# Designing a nanobody against a DUF6881 protein

The target, a DUF6881 domain-containing protein from Pseudomonadota: MIAIDVAWKHAFDTEPVRLVSVLDRDRYEVRKLEFFRDGRVGFADETRSSQGTALGTVPVPSLVEINEDPEFDAQETTLEMFDTLWSCHVAPIDNLDQA

The starting nanobody, numbered sequentially along its chain: QVQLVESGGGLVQPGGSLRLSCAASGFSISSDEFKLMGWFRQAPGQGLEAVAAIFTRSGDTYYADSVKGRFTISRDNSKNTLYLQMNSLRAEDTAVYYCAAHRSILGTDPGSFDYWGQGTLVTVSS

Backbone model:
Amino acid sequence: MIAIDVAWKHAFDTEPVRLVSVLDRDRYEVRKLEFFRDGRVGFADETRSSQGTALGTVPVPSLVEINEDPEFDAQETTLEMFDTLWSCHVAPIDNLDQA
Amino acid sequence: QVQLVESGGGLVQPGGSLRLSCAASGFSISSDEFKLMGWFRQAPGQGLEAVAAIFTRSGDTYYADSVKGRFTISRDNSKNTLYLQMNSLRAEDTAVYYCAAHRSILGTDPGSFDYWGQGTLVTVSS
Repeated sequence: MIAIDVAWKHAFDTEPVRLVSVLDRDRYEVRKLEFFRDGRVGFADETRSSQGTALGTVPVPSLVEINEDPEFDAQETTLEMFDTLWSCHVAPIDNLDQA
Repeated sequence: QVQLVESGGGLVQPGGSLRLSCAASGFSISSDEFKLMGWFRQAPGQGLEAVAAIFTRSGDTYYADSVKGRFTISRDNSKNTLYLQMNSLRAEDTAVYYCAAHRSILGTDPGSFDYWGQGTLVTVSS
């Protein structure tokens, strides 16, 4: 699995400005975070999602292909960095379980 | 006003072929406005499945494993039309097929696609 971090430059109010994703071997999203202009963060994994965010159904193209479009700025990141961002924005399923 | 209108569905025998068309209006399919166009399908009692897609800038294509080698996505920019050529059809290809357009190269869940056609029914039956 790999993680990618993509900035998307646009003027829409309803689209994310940053998408951070974990991709499987076939480049399908298995977890993702979407960061919006107003500071809202959407999330999705295979079991749950926030409203308005869900895992993609088409493989994510290569970083080279993404970066050919000047609206996007994509880089590879680490799974450790992704897990840190995830824990900052997504409550654990057992959040109230002090065990 | 952006519109997508599918046509070409119908009843076909297993092993047969159909060509679906998606006529676009209100935007040019060759423009940089929509980064991804594609075909989704929904069989009875199933969720939406991405079937094929084309990244409008690069021309790169995607196909679901279930349709690789049998289906071909293409476009004709002069007719502002997206196509899905479906060959060697099987009973499991029976579904309503939808054309959709997306502003982003990412976020490809069905709920994030900006415009959808009305759908065209394909039935593959003996």

All structures and binding outcomes here were computed rather than measured, and should be read as predictions.

Trial 1. With lysine in place of Asp60 and leucine in place of Ile105, the binder's predicted affinity rose. The CDR2 substitution turned a like-charge encounter with target Glu65 into a salt bridge. In CDR3, Leu105 still packed against target Ile66 and Phe72 but left Pro61. The charge reversal was a plausible contributor, though not isolated, and both substitutions went forward in the best design so far, the incumbent.

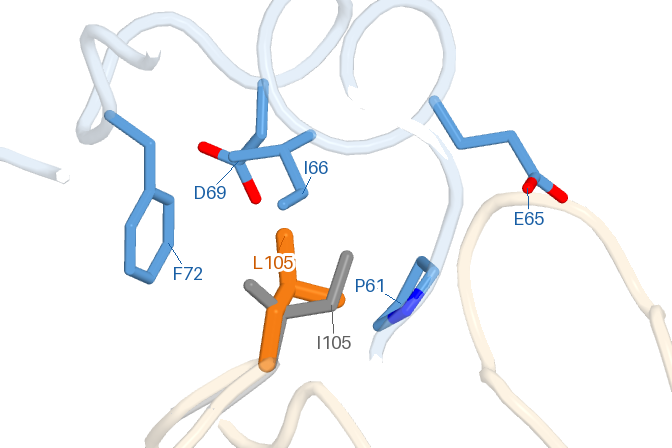
Leucine (orange) in place of Ile105 (gray), with target Pro61, Ile66 and Phe72 (blue). Here and below, any dashes link polar atoms that lie close in one sampled model; the discussion ignores those that don't recur across predictions.

Trial 2. A variant with lysine in place of Arg57 and glycine in place of Leu106 was far inferior to the incumbent in modelled binding. Arg57 had hydrogen-bonded to the backbone of target Glu68, while Leu106 lay against target Val6, Leu19 and Val60. Glycine would remove that hydrophobic packing, but the variant could not be placed reliably.

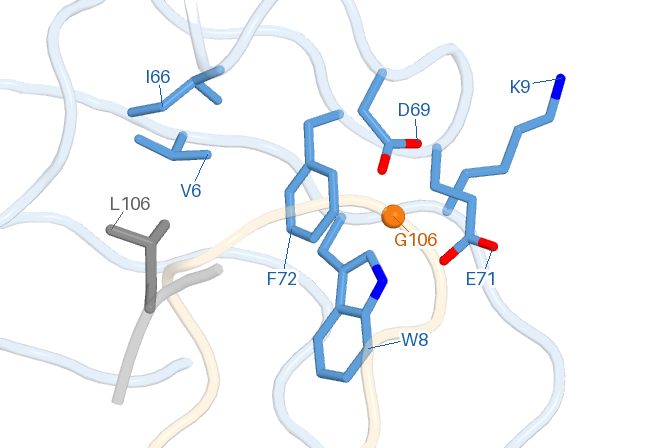
Glycine in place of Leu106, overlaid on the earlier pose, with target Val6, Ile66 and Phe72.

Trial 3. Serine in place of Lys60 and lysine in place of Arg103 gave a much worse predicted binder. Ser60 touched target Thr14 instead of pairing with Glu65, and Lys103 lost the arginine's packing against target Trp8 and Phe12. Either loss could have mattered.

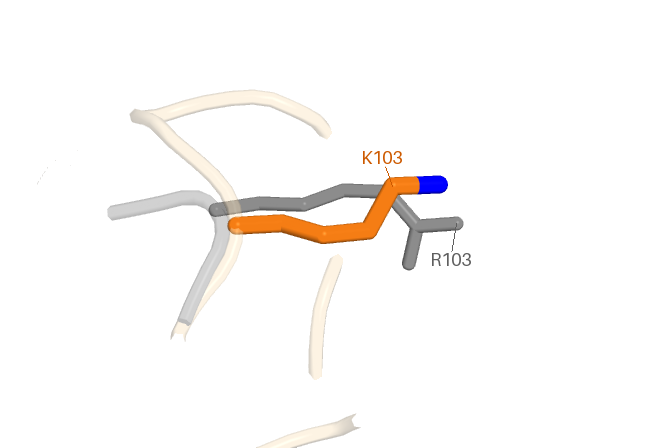
Lysine in place of Arg103, the old binder overlaid on the new pose, with no target residue nearby.

Trial 4. With tryptophan in place of Arg103 and glutamate in place of Asp109, the complex was predicted to form far less readily. These CDR3 residues had rested against target Trp8 and Phe12, and Ala54, respectively. The larger replacements may have fitted poorly, but no trustworthy pose emerged to show it.

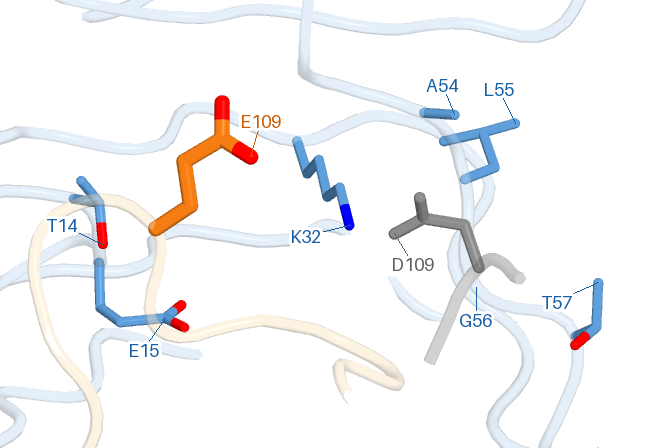
Glutamate in place of Asp109, overlaid on the earlier pose, with target Lys32 and Ala54.

Trial 5. The binder received tyrosine in place of Phe113, and computed binding improved. Neither ring made a steady target contact from this CDR3 position, and binder Asp109 came near the like charge of target Glu34, so the contacts did not explain the gain. Tyr113 was carried forward.

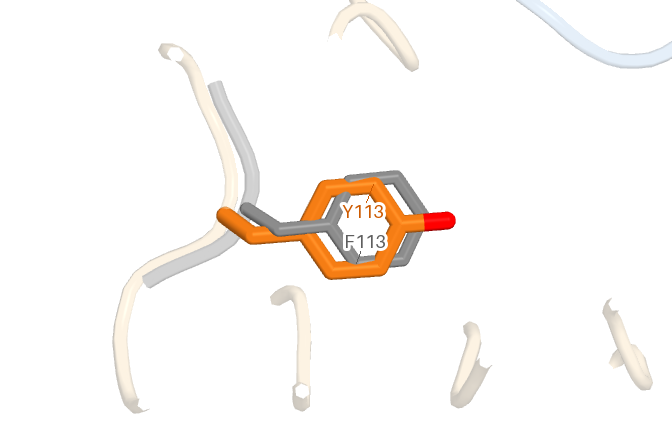
Tyrosine in place of Phe113, with no target residue close enough to draw.

Trial 6. With histidine in place of Ser104, isoleucine in place of Leu105 and lysine in place of Thr108, predicted affinity fell sharply. His104 added packing against target Leu19 and Phe72, and Ile105 kept the leucine's partners. Lys108 paired with target Glu15 but gave up the threonine's hydrogen bonds to target Thr57 and contact with Val58. The new interactions apparently did not repay what was disturbed.

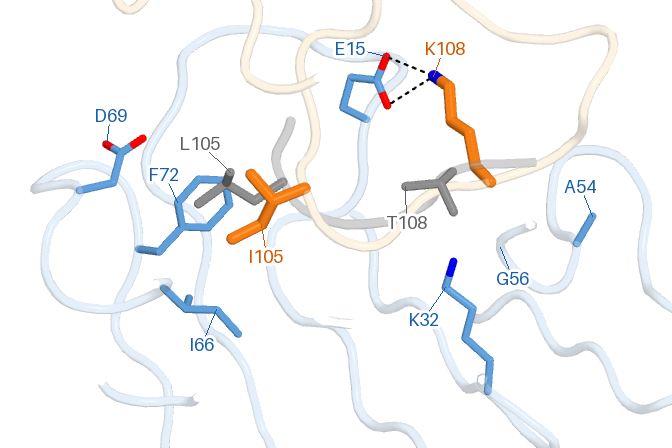
Lysine in place of Thr108 and isoleucine in place of Leu105, with target Glu15, Ile66 and Phe72.

Trial 7. Set against the incumbent, a variant with serine in place of Thr108 and threonine in place of Ser112 had far inferior modelled binding. Ser108 kept its main-chain hydrogen bond to target Thr57 but lost the bond to that residue's backbone, while position 112 only grazed the target either way. Threonine's methyl group may have helped orient residue 108.

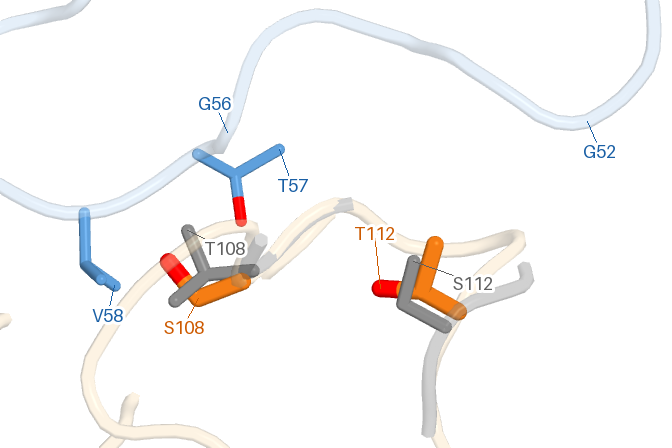
Serine in place of Thr108 and threonine in place of Ser112, with target Gly52, Thr57 and Val58.

Trial 8. Lysine in place of Arg57 and leucine in place of Tyr62 made a much poorer predicted binder. In the incumbent's CDR2, Arg57 bonded to the backbone of target Glu68 and Tyr62 covered target Val58 and Pro59. The variant's placement was too uncertain to say which contacts survived.

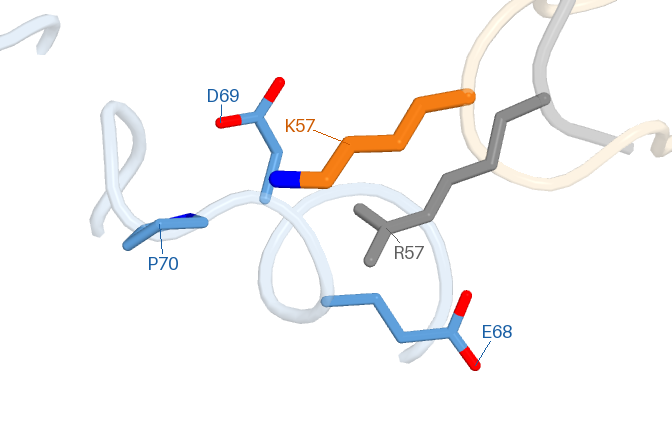
Lysine in place of Arg57, with target Glu68, Asp69 and Pro70.

Trial 9. With threonine in place of Ser28 and isoleucine in place of Leu105, the complex was expected to form much less readily. Binder position 28, in CDR1, had no steady contact before or after, and both isomers at 105 met target Ile66 and Phe72. The contacts left this loss unexplained.

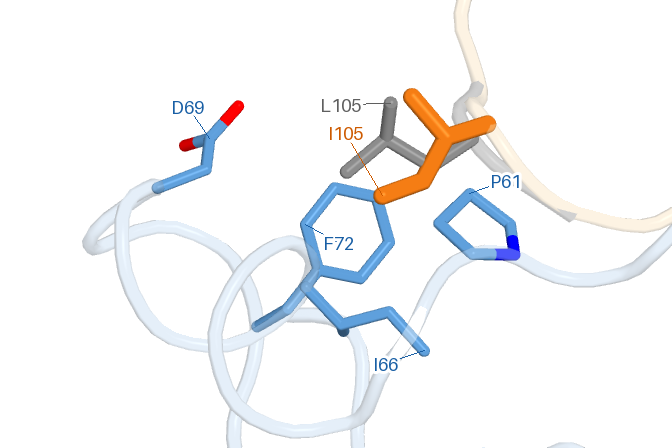
Isoleucine in place of Leu105, with target Pro61, Ile66 and Phe72.

Trial 10. The binder took tyrosine in place of Phe55, histidine in place of Ser104 and arginine in place of Gly107, and predicted binding was enhanced. Where glycine had only brushed the target, Arg107 packed against target Trp8, Pro16 and Leu19, formed salt bridges with Glu15 and Glu34, and bonded to the Gly52 backbone. Its long stem and charged tip seemed suited to this partly greasy, partly acidic patch. Tyr55 and His104 kept their predecessors' packing and added hydrogen bonds to the target's Pro59 backbone and Glu71, respectively. All three entered the incumbent together, although binder Lys35 lost its salt bridges to target Asp69 and Glu71, and binder Arg57 its hydrogen bond.

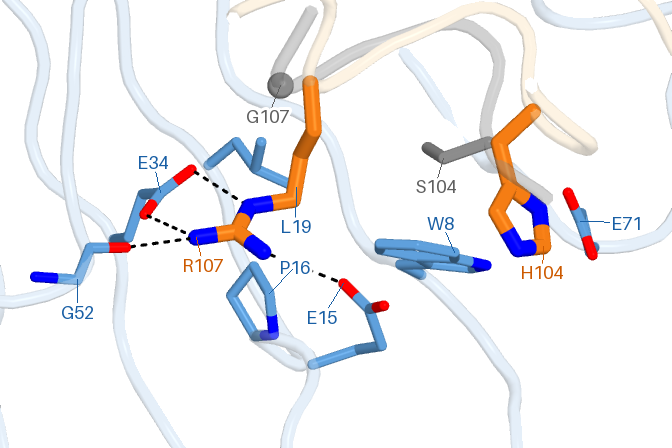
Arginine in place of Gly107 and histidine in place of Ser104, with target Trp8, Glu15, Glu34 and Glu71.

Trial 11. With tyrosine in place of Asp109, computed affinity decreased. Tyr109 stayed against target Ala54 and added a hydrogen bond to the Gly52 backbone, but binder His104 lost target Glu71 and binder Leu106 lost target Ile66. Accommodating the ring may have unsettled the rest of CDR3.

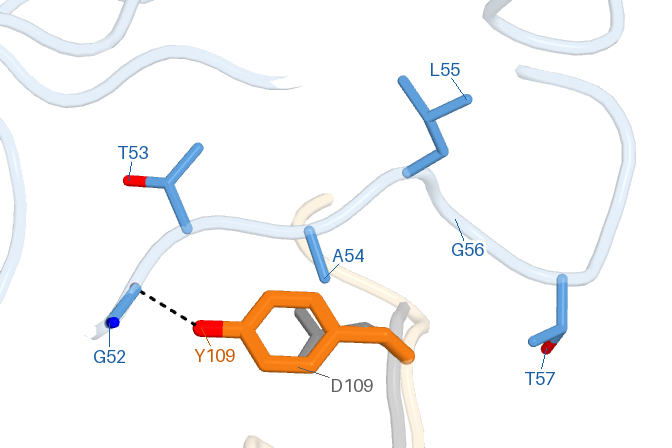
Tyrosine in place of Asp109, with target Gly52 and Ala54.

Trial 12. A variant with phenylalanine in place of Tyr62, isoleucine in place of His104 and histidine in place of Thr108 was predicted to bind far worse than the incumbent. Phe62 packed as tyrosine had. Ile104 traded the hydrogen bond to target Glu71 for contact with Phe72, and His108 lost the bond to the backbone of target Thr57. Added packing was perhaps a poor exchange for these polar contacts.

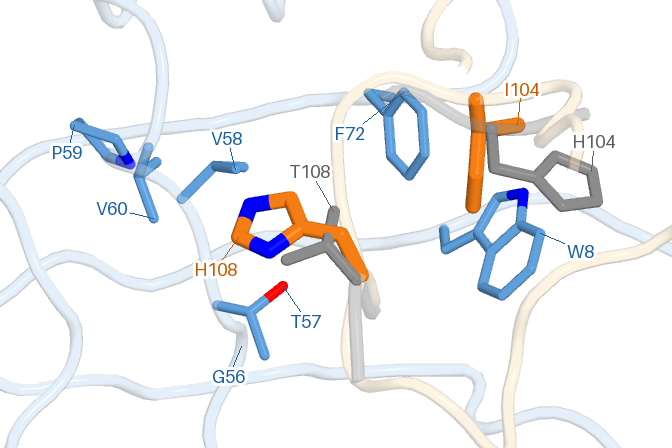
Histidine in place of Thr108 and isoleucine in place of His104, with target Trp8, Thr57 and Phe72.

Trial 13. Arginine in place of Tyr55, glycine in place of Arg107 and serine in place of Thr108 yielded a much weaker modelled binder. Arg55 still bonded to target Pro59, but Arg107's network gave way to a main-chain bond to target Lys32, and Ser108 scarcely reached the surface. The pose shifted, restoring binder Lys35's salt bridges while breaking that of Lys60.

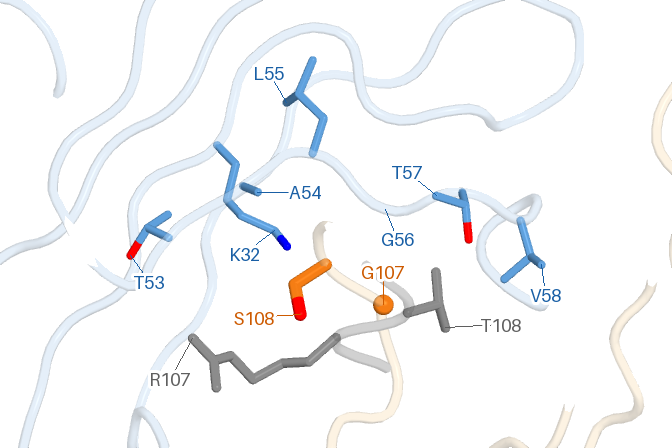
Glycine in place of Arg107 and serine in place of Thr108, with target Lys32 and Thr57.

Trial 14. With histidine in place of Ser58, serine in place of Arg107 and tyrosine in place of Thr108, the complex was predicted to assemble far less readily. No dependable pose was found. Ser58 had only skimmed target Glu65, so replacing the two well-engaged CDR3 residues seemed the likelier cause.

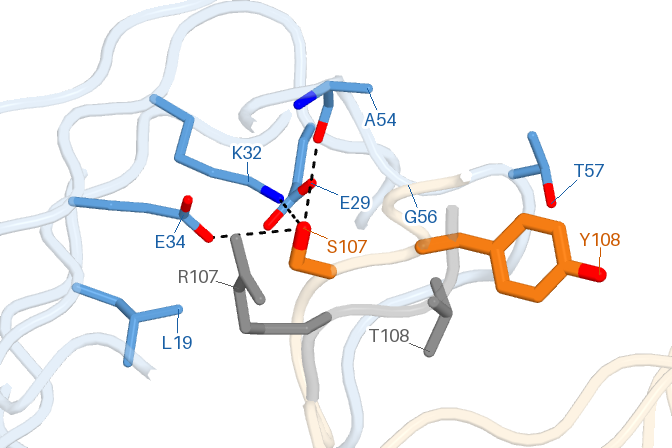
Serine in place of Arg107 and tyrosine in place of Thr108, with target Leu19, Glu34 and Thr57.

Trial 15. The binder acquired arginine in place of Leu105 and tyrosine in place of Arg107, and computed binding was severely impaired. Leu105 had sat loosely beside target Pro61, Ile66 and Phe72, where a charge may have been unwelcome, and tyrosine could not reproduce Arg107's salt bridges. Without a reliable pose, both explanations remained conjecture.

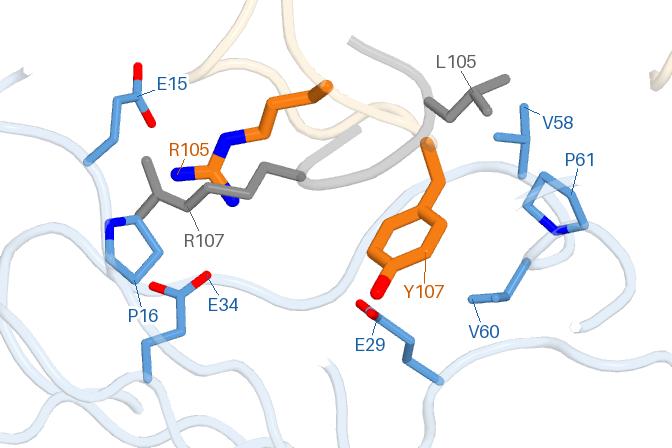
Tyrosine in place of Arg107 and arginine in place of Leu105, overlaid on the earlier pose, with target Glu15, Glu34 and Pro61.

Trial 16. With histidine in place of Lys35, aspartate in place of Tyr55 and serine in place of Tyr62, predicted affinity declined. Lys35, in CDR1, was already marginal. Removing both CDR2 rings stripped their packing from target Val58, Pro59 and Pro61, and Asp55 brought a negative charge near target Glu65, both probably costly.

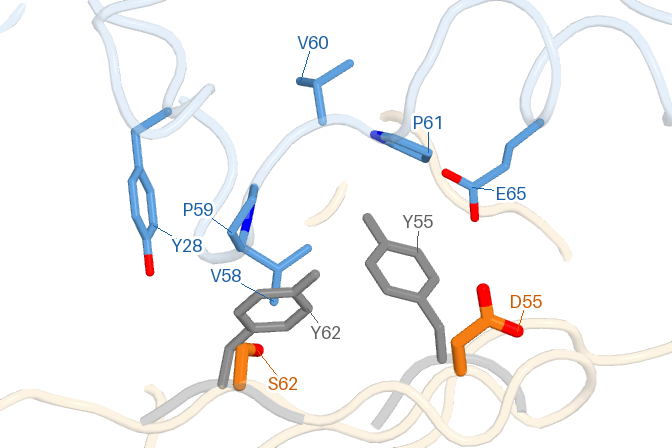
Aspartate in place of Tyr55 and serine in place of Tyr62, with target Val58, Pro59, Pro61 and Glu65.

Trial 17. A variant with asparagine in place of Leu36, isoleucine in place of Leu106 and glycine in place of Pro110 fell far below the incumbent in modelled binding. Leu36 and Pro110 had lightly touched target Val58 and Thr57, whereas Leu106 nestled against target Val6, Ile66 and Phe72. Altered branching or looser loops might have been responsible, but the binding mode was unresolved.

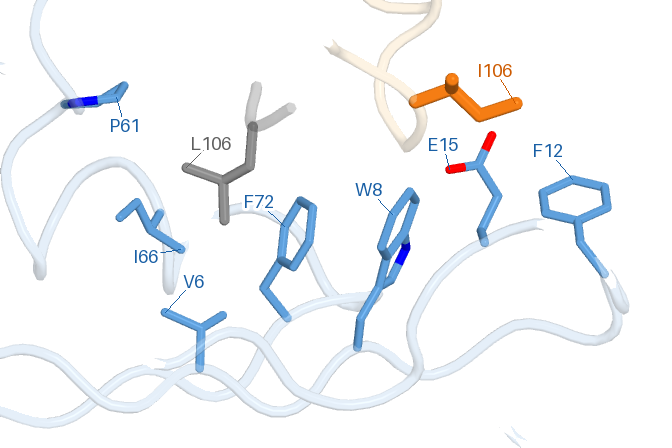
Isoleucine in place of Leu106, overlaid on the earlier pose, with target Val6, Ile66 and Phe72.

Trial 18. Leucine in place of Tyr62, on its own, gave a worse predicted binder. Leu62 reached target Val58 but not Pro59, and binder Tyr55 lost both its packing and its hydrogen bond. This suggested that the ring at 62 also supported its CDR2 neighbour.

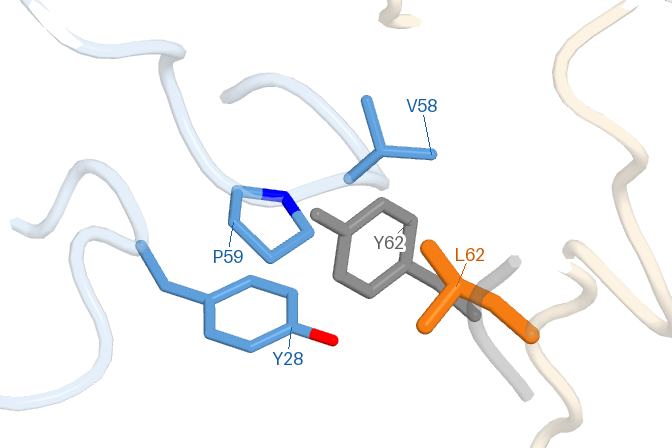
Leucine in place of Tyr62, with target Tyr28, Val58 and Pro59.

Trial 19. With histidine in place of Arg107, the complex was expected to form about as readily, and the incumbent stayed. His107 still packed against target Trp8, Pro16 and Leu19, and met Glu15 and Glu34 through hydrogen bonds, so salt bridges appeared dispensable there. Binder Thr108 lost its bonds to target Thr57, perhaps offset by binder Leu105 settling against target Pro61 and Ile66.

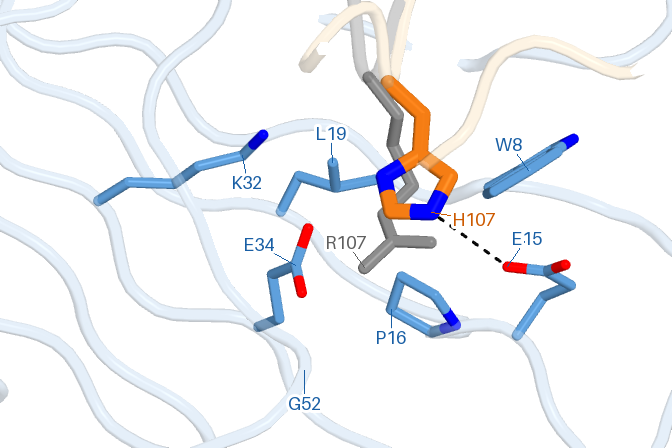
Histidine in place of Arg107, with target Trp8, Glu15, Leu19 and Glu34.

The best design was that of trial 10, predicted to bind far better than the start, with a confidently modelled interface. It carried Tyr55, Lys60, His104, Leu105, Arg107 and Tyr113: QVQLVESGGGLVQPGGSLRLSCAASGFSISSDEFKLMGWFRQAPGQGLEAVAAIYTRSGKTYYADSVKGRFTISRDNSKNTLYLQMNSLRAEDTAVYYCAAHRHLLRTDPGSYDYWGQGTLVTVSS

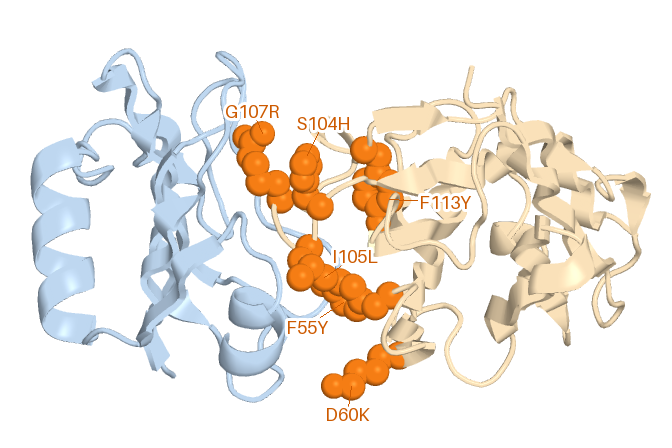
The final complex, with the target pale blue, the binder pale orange and side chains that differ from the start as orange spheres.

The predictions favored an interface carried by CDR3 and CDR2. In CDR3, that meant leucine at 106 against target Val6, Ile66 and Phe72, and arginine or histidine at 107, able both to pack near target Trp8 and to engage Glu15 and Glu34. Histidine at 104 combined packing with a hydrogen bond, though its contribution was never isolated. Threonine was preferred at 108, beside target Thr57 and Val58: every replacement fared far worse, but always alongside other substitutions. In CDR2, the models favored aromatic rings at 55 and 62 over target Val58, Pro59 and Pro61, and a positive charge at 60 facing target Glu65. They also favored designs with binder Leu105 and Tyr113, for reasons the contacts did not reveal.

The predictions argued against leucine at binder position 62 and tyrosine at 109, each tested alone. From combined substitutions, they also discouraged acidic side chains near target Glu65, glycine or isoleucine at binder position 106, and small residues at 107.